# A nanobody against a DNA methylase domain-containing protein

The target is a protein that contains an adenine-specific DNA methylase domain.

Target sequence: MLRLGGKMKFTSEKVNELLGVDEAFKVPDKLMLIMMNREKREQTFKKFLEVERDTSFDWFHEYFESEQAERKTKKQDFTPDSVSDIMAGIVGNADTYFESAAGTGGIAIRHWRHDLIENHNPFSYEPSDDFMVLEEKSERALPFLLFNLSIRGINAIVIHGDSLSREVNNVYYLLNDKNDFLAFSTVNVMPQNRTTMAEFNVSRYIDSPIDHIEADINMWRDNVGNKYDFAAKFIEKYSKLKGISHYDTRTD

The binder is a 124-residue nanobody (VHH), with three binding loops, CDR1 to CDR3.

Starting sequence: QVQLQESGGGLVQAGGSLRLSCTVSGRILDLDVIGWFRQAAGKGREFVAAMLWSGSATYHTDSVKGRFTISKDSAKNTMYLQMNSLKPEDTAVYYCAHNVRPGSAGKAERYPNWGQGTQVTVSS

Computed backbone of the complex, before any changes:
Amino acid sequence: MLRLGGKMKFTSEKVNELLGVDEAFKVPDKLMLIMMNREKREQTFKKFLEVERDTSFDWFHEYFESEQAERKTKKQDFTPDSVSDIMAGIVGNADTYFESAAGTGGIAIRHWRHDLIENHNPFSYEPSDDFMVLEEKSERALPFLLFNLSIRGINAIVIHGDSLSREVNNVYYLLNDKNDFLAFSTVNVMPQNRTTMAEFNVSRYIDSPIDHIEADINMWRDNVGNKYDFAAKFIEKYSKLKGISHYDTRTD
Amino acid sequence: QVQLQESGGGLVQAGGSLRLSCTVSGRILDLDVIGWFRQAAGKGREFVAAMLWSGSATYHTDSVKGRFTISKDSAKNTMYLQMNSLKPEDTAVYYCAHNVRPGSAGKAERYPNWGQGTQVTVSS
């Protein structure tokens, strides 16, 4: 059996070269900085895509998993019960995918590709047809997960935190605001307040908030309309909070 | 980087059959989209049919559904369009085209990579 070309191409040496680090253990921190900078991120994506364009699998699986034990993953169909009360706006739509230990996103990528082919018309598919809710505790895995989702133009919420204790570092959201599968997803961070604690079932935030928004919510609404009842309501709500967050407090 | 070469066009009477071929040179992946468009004289390029290279999904425009069948031979890196029950309105230059991503397969502007075309003429 021939190995996939992408796995052979993304050795530890090649990844270090593409990311500009001299040691593999430095990659997660460096990649996180890249992911939080749109210009550098998209330049980096283009460099990776010059090496390999097959996005059907996780390019970092060998790189990351060679140092780690076997991962547990949720292999069953999406069940809204594990997410339902917080994410209830889209219950009953099979297009929402949930995974509570997403790792670098290998299973999520396979699900996304399978769902694209088997459950949608891949010839009329738009990024707004699907939405993911992923949870990952590992700080080292997080930048790879964000990379893998963003380079594929996937719309997602990524909860960096402990899925059992509900202690959360930060909640990220990825939005393909152009609604174009040739575009990369923006990377954005939810504010840390009582509203997001309630919506994401957060018991407490354990890291400092990150003030980072790249998405143009008006562009996204223009390109998708109200196609995603849950996702549209959720993102629109946070856009309104950002747009008026401090003006109302100042009028006091 | 992917190169496309059509063949198999020609003159055929209405009701007849013809099989077009599109030979692909270069690396083509399972989720790449390869499709057929046609251009009648004085008109824009019209979508006919497309497939994911994996063979797992195909799509045909309504006017050819049931008459045209898209398929491939992976060993030869060749896509086919089997055209049955041909009508004079099927007369056109037929092009194969390649896109690296699925979605919006019916929109010609989404395809960066095209073959040179092959003429199909269906006489009354």

Both chains are numbered sequentially, not by an antibody scheme. The site on the target combines a charged loop around Arg53 and Asp54, a helix carrying Arg113 and Ile117, and hydrophobic loop residues at Pro122, Phe123 and Phe181.

All structures and binding effects described here are computed, not measured. Each variant is compared with the baseline, the best design up to that point. Mutations are always in the binder.

## The Phe123 loop and the helix

The Ser104Asn variant, modelled in complex with the target, is seemingly no different as a binder. This CDR3 position makes a backbone-to-backbone hydrogen bond with target Phe123, which asparagine preserves. Such a bond needs no particular side chain, which probably explains the tolerance.

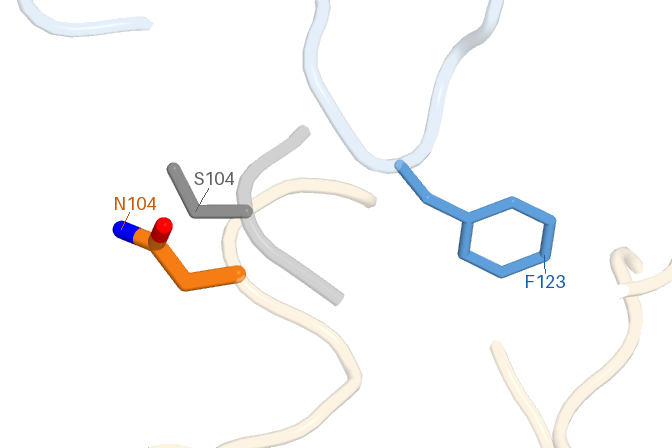
Ser104Asn beside target Phe123, with the old side chain in gray, the new one in orange and target residues in blue. Only one of the repeated predictions is pictured each time, with dashes for its possible hydrogen bonds; the text follows the consensus of the predictions, so the two can differ.

With Leu31Arg, the predicted hold on the target loosens sharply. The CDR1 leucine rests against target Arg113 and Ile117, whereas the arginine variant cannot be placed with confidence. A positive charge is plausibly unwelcome on a greasy surface next to another arginine.

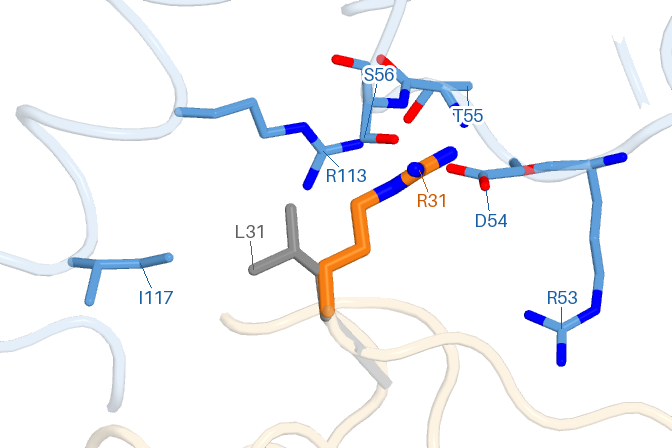
Leu31Arg, laid onto the earlier design's pose, with target Arg53, Arg113 and Ile117.

By the model's reckoning, Ala105Met binds about as well as the baseline. The CDR3 alanine both lies against target Phe123 and hydrogen-bonds to its backbone. Methionine keeps the bond but not the packing, so its extra length appears to buy nothing.

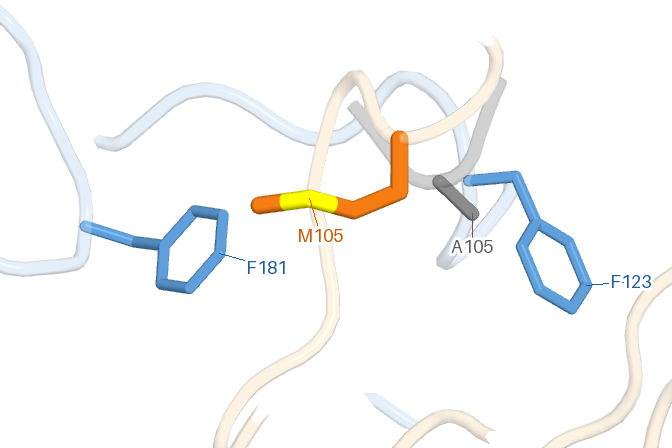
Ala105Met with target Phe123 and Phe181.

## Around Arg53 and Pro122

The modelled His98Trp variant seems to bind much as the baseline does. Histidine, at the base of CDR3, only grazes target Arg53, while tryptophan settles against it. Aromatic rings often pair well with arginine, but this added contact brings no evident benefit.

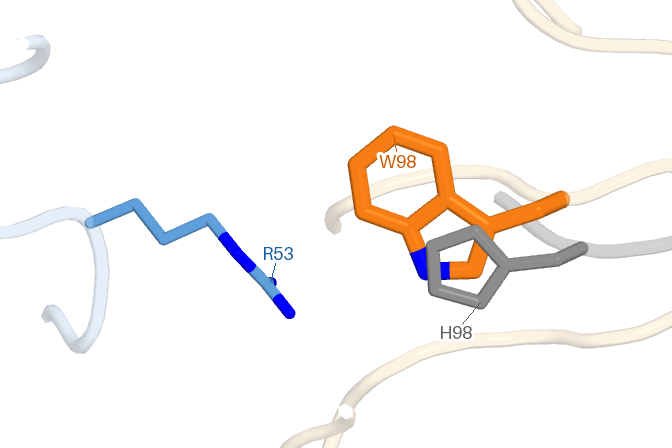
His98Trp with target Arg53.

With Leu29Asp, the computed grip on the target weakens greatly. The CDR1 leucine lies across target Arg53 and Asp54, and the variant yields no reliable pose. Although Arg53 might look like a partner for aspartate, the mutation removes hydrophobic surface and would put an acid near target Glu52 and Asp54, both likely costs.

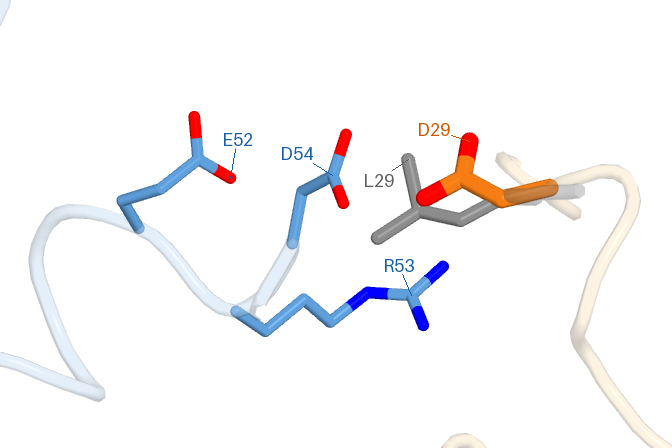
Leu29Asp with target Glu52, Arg53 and Asp54.

Leu52Met is predicted to bind as well as the baseline. In CDR2, leucine contacts target Pro122, and the flexible methionine reaches Ile117 as well. Binder Pro102 meanwhile loses its contact with Pro122, so gain and loss may cancel. The starting design remains the baseline.

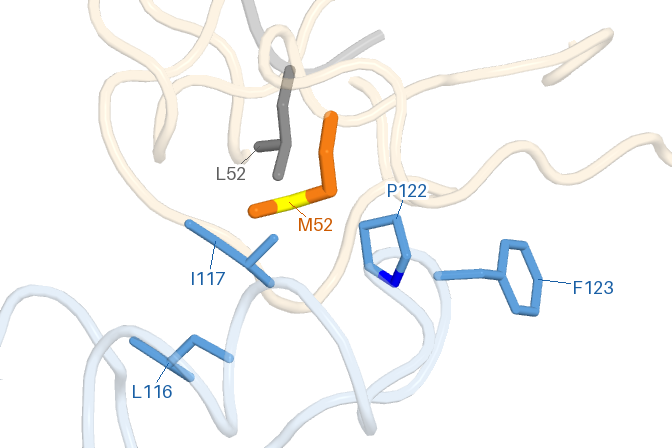
Leu52Met with target Leu116, Ile117, Pro122 and Phe123.

## CDR3 and the Phe181 side

The Asn99Arg variant, modelled with the target, is seemingly a stronger binder. Asparagine has no consistent contact, but arginine reaches target Phe181, whose ring suits a long side chain with a flat, positive tip. Binder Arg110 also comes to rest on Phe181, and binder Arg101 gains a hydrogen bond to the backbone of target Arg152. The benefit may therefore involve much of CDR3. Asn99Arg joins the baseline.

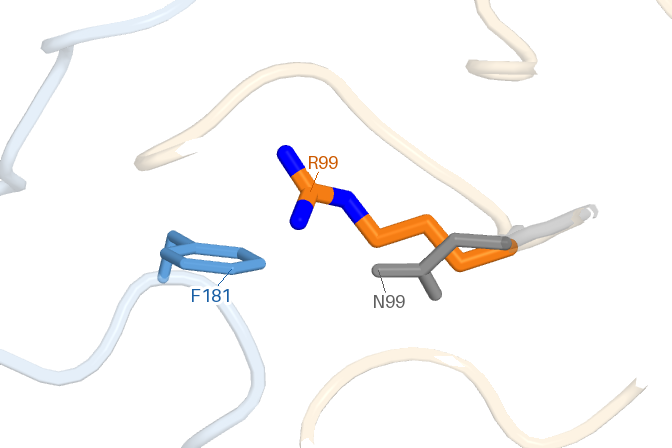
Asn99Arg with target Phe181.

With Tyr59Ile + Gly103Tyr, the predicted hold loosens severely. Isoleucine in CDR2 still contacts target Phe123, as the original tyrosine does. In CDR3, position 103 trades its backbone hydrogen bond with target Pro122 for contact with Phe181.

Binder Val33 and Pro102 gain contacts, but Ala50 leaves target Phe123, Arg99 leaves target Phe181, and Arg101 loses its bond to target Arg152. The new tyrosine may be competing with Arg99 and distorting the loop, though neither mutation is tested alone.

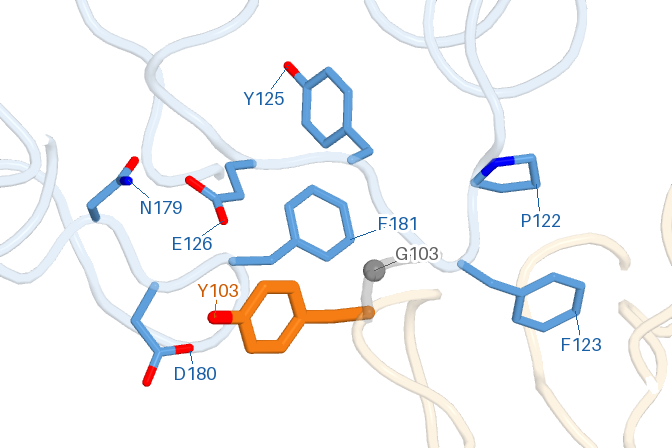
The Gly103Tyr mutation with target Pro122, Phe123, Tyr125 and Phe181.

By the model's reckoning, Ser104Arg is as good a binder as the baseline, and no better. In this baseline, serine only skims the target. Arginine lies along target Ser124 and Glu126 and forms a salt bridge with the latter, while binder Val33 gains contact with target Phe123. The bridge may be worth little because water competes for exposed charges.

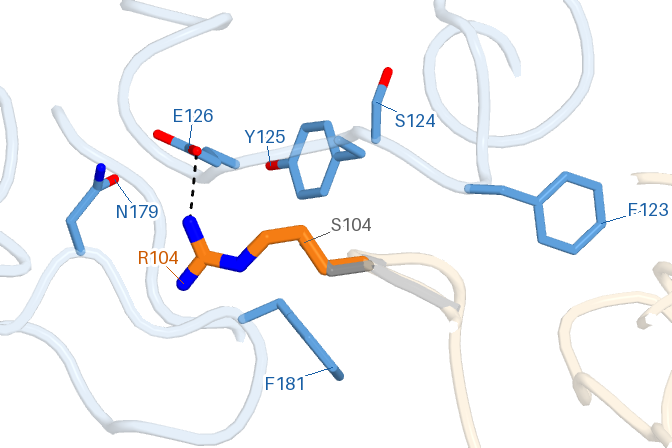
Ser104Arg with target Phe123, Ser124, Tyr125 and Glu126.

## The helix face and the Pro122–Phe123 patch

In the modelled complex, Leu31Ala appears to be a weaker binder. Alanine hardly reaches target Arg113 and Ile117, which leucine covers. Together with the arginine result, this suggests that the position needs both bulk and hydrophobic character.

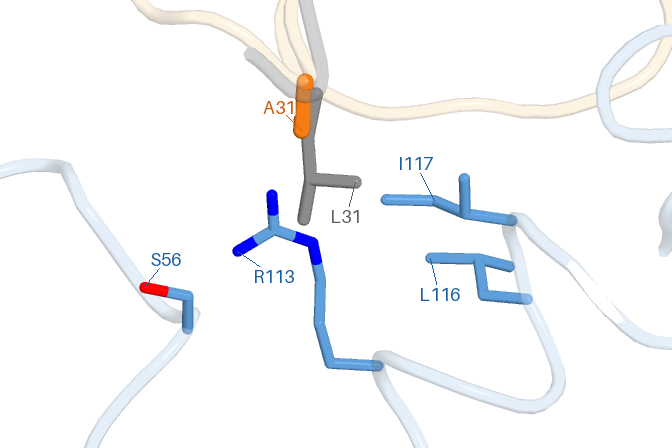
Leu31Ala with target Arg113, Leu116 and Ile117.

With Ala57Ser, the predicted hold tightens. Both side chains sit against target Pro122 and Phe123, so the local contacts do not explain the gain. Elsewhere, binder Leu31 adds contacts with target Trp112 and Leu116, and binder Arg101 also meets Trp112. This small CDR2 change may let the nanobody seat more closely on the helix. Ala57Ser is carried forward alongside Asn99Arg.

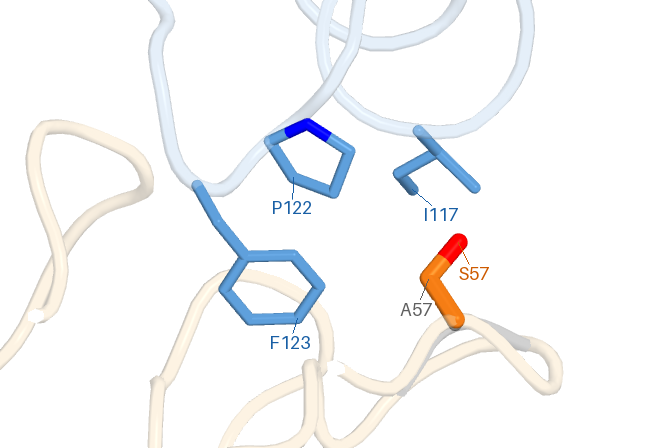
Ala57Ser with target Ile117, Pro122 and Phe123.

## The borders of CDR3

Ser104Arg, made on this new baseline, is computed to be a weaker binder. Arginine again replaces a marginal serine contact with a salt bridge to target Glu126, and binder Val33 again meets target Phe123. This time it does not lie along target Ser124, and binder Leu52 loses a contact with target Ile117. The bridge brings no net gain in either background, and here reaching for it may shift the binder off the helix.

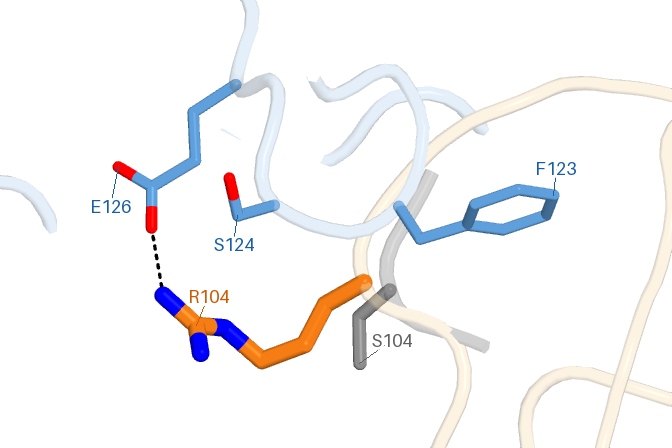
Ser104Arg with target Phe123, Ser124 and Glu126.

The Thr58Ser + Val100Phe variant also seems a weaker binder in the model. Position 58 in CDR2 only brushes target Phe123 with either residue, and position 100 in CDR3 contacts target Arg53 before and after. Binder Arg101, however, comes away from target Trp112. The larger ring next door might displace it, but the two mutations cannot be judged separately.

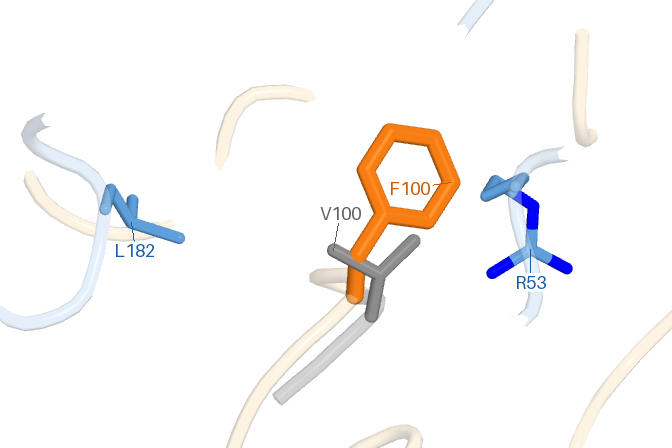
The Val100Phe mutation with target Arg53 and Leu182.

## CDR1 and CDR2 along Arg53 and Ile117

With Ile28Phe + Ser54Gly, the modelled grip tightens. Position 28 in CDR1 stays at the fringe of target Arg53, while glycine in CDR2 gives up most of serine's contact with target Ile117. Framework Val2 of the binder now rests on target Arg53. Binder Arg27 loses salt bridges to target Glu52 and Asp54, but also escapes the like charge of target Lys9.

These contacts do not clearly account for the improvement, and neither mutation can take the credit alone. Both enter the baseline.

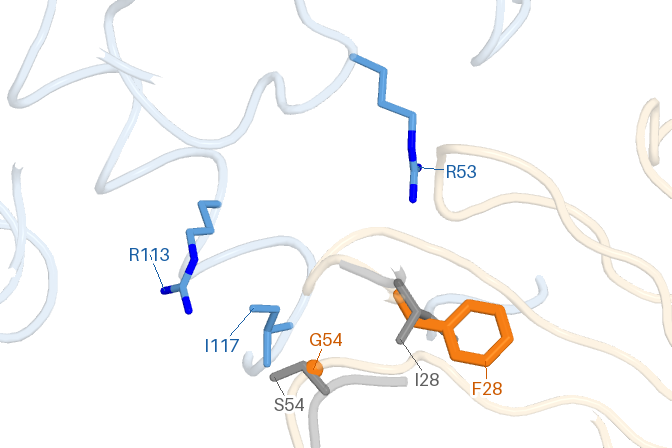
Ile28Phe + Ser54Gly with target Arg53, Arg113 and Ile117.

By the model's reckoning, Leu52Phe is a far weaker binder than the baseline. Phenylalanine keeps leucine's contacts with target Ile117 and Pro122 and adds Leu116. Binder Val33 and Phe47 gain packing, and binder Ser56 hydrogen-bonds to target Glu118. Yet binder Ser57 leaves target Pro122 and Phe123, and binder Val2 leaves target Arg53. Since methionine is tolerated here, the likely problem is a broad, rigid ring that forces the binder to reseat.

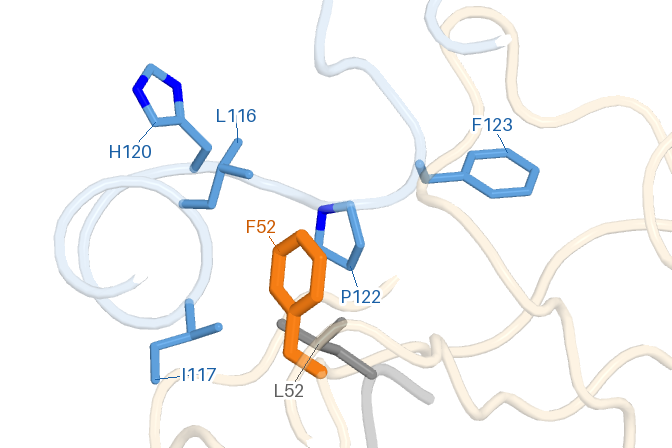
Leu52Phe with target Leu116, Ile117, Pro122 and Phe123.

The Leu29Trp variant, modelled with the target, is seemingly a weaker binder. Tryptophan keeps leucine's contact with target Asp54 but loses Arg53, although binder Val100 gains contact with that arginine. With both aspartate and tryptophan faring worse, a medium-sized aliphatic side chain appears to fit best.

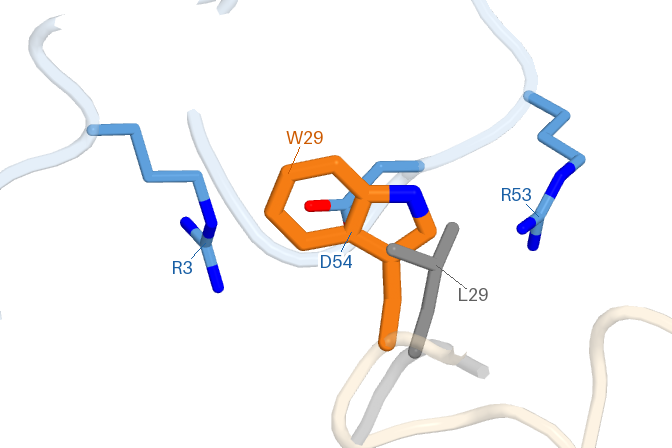
Leu29Trp with target Arg3, Arg53 and Asp54.

## What this target wants from a binder

The best design carries Ile28Phe + Ser54Gly + Ala57Ser + Asn99Arg. It is predicted to bind far better than the starting design, with a confidently modelled interface.

Final sequence: QVQLQESGGGLVQAGGSLRLSCTVSGRFLDLDVIGWFRQAAGKGREFVAAMLWGGSSTYHTDSVKGRFTISKDSAKNTMYLQMNSLKPEDTAVYYCAHRVRPGSAGKAERYPNWGQGTQVTVSS

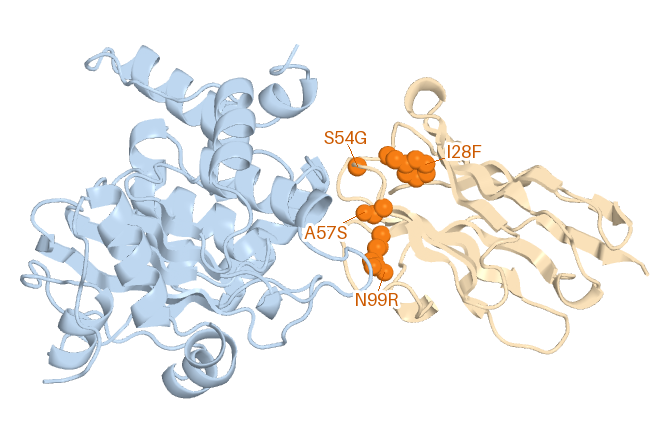
The whole final complex, with the target in pale blue, the binder in pale orange and side chains that differ from the start as orange spheres.

In CDR1, the predictions favor leucine at binder position 29, across target Arg53 and Asp54, and at 31, against target Trp112, Leu116 and Ile117. Beside them, binder Asp30 and Asp32 form salt bridges with target Arg113 and Arg53 respectively, though neither is tested by mutation.

In CDR2, they favor leucine or methionine at 52 and a small serine at 57. With binder Ala50 and Tyr59, these cover target Ile117, Pro122 and Phe123. Binder Phe28 and Gly54 are supported only as a pair.

In CDR3, they favor arginine at 99, which gathers with binder Arg101 and Arg110 around target Phe181. Arg110 also pairs with target Asp180, and Arg101 reaches target Thr55, Trp112 and Arg152. Binder Gly103 and Ala105 hold the backbone of target Pro122 and Phe123, a pairing that looks worth preserving.

The predictions argue against aspartate or tryptophan at binder position 29, arginine or alanine at 31, and phenylalanine at 52. Aromatics at 100 and 103 are suspect, although each appears only with a second mutation. Larger side chains at 98, 104 and 105 bring no predicted gain, so a new contact should always be weighed against what it displaces.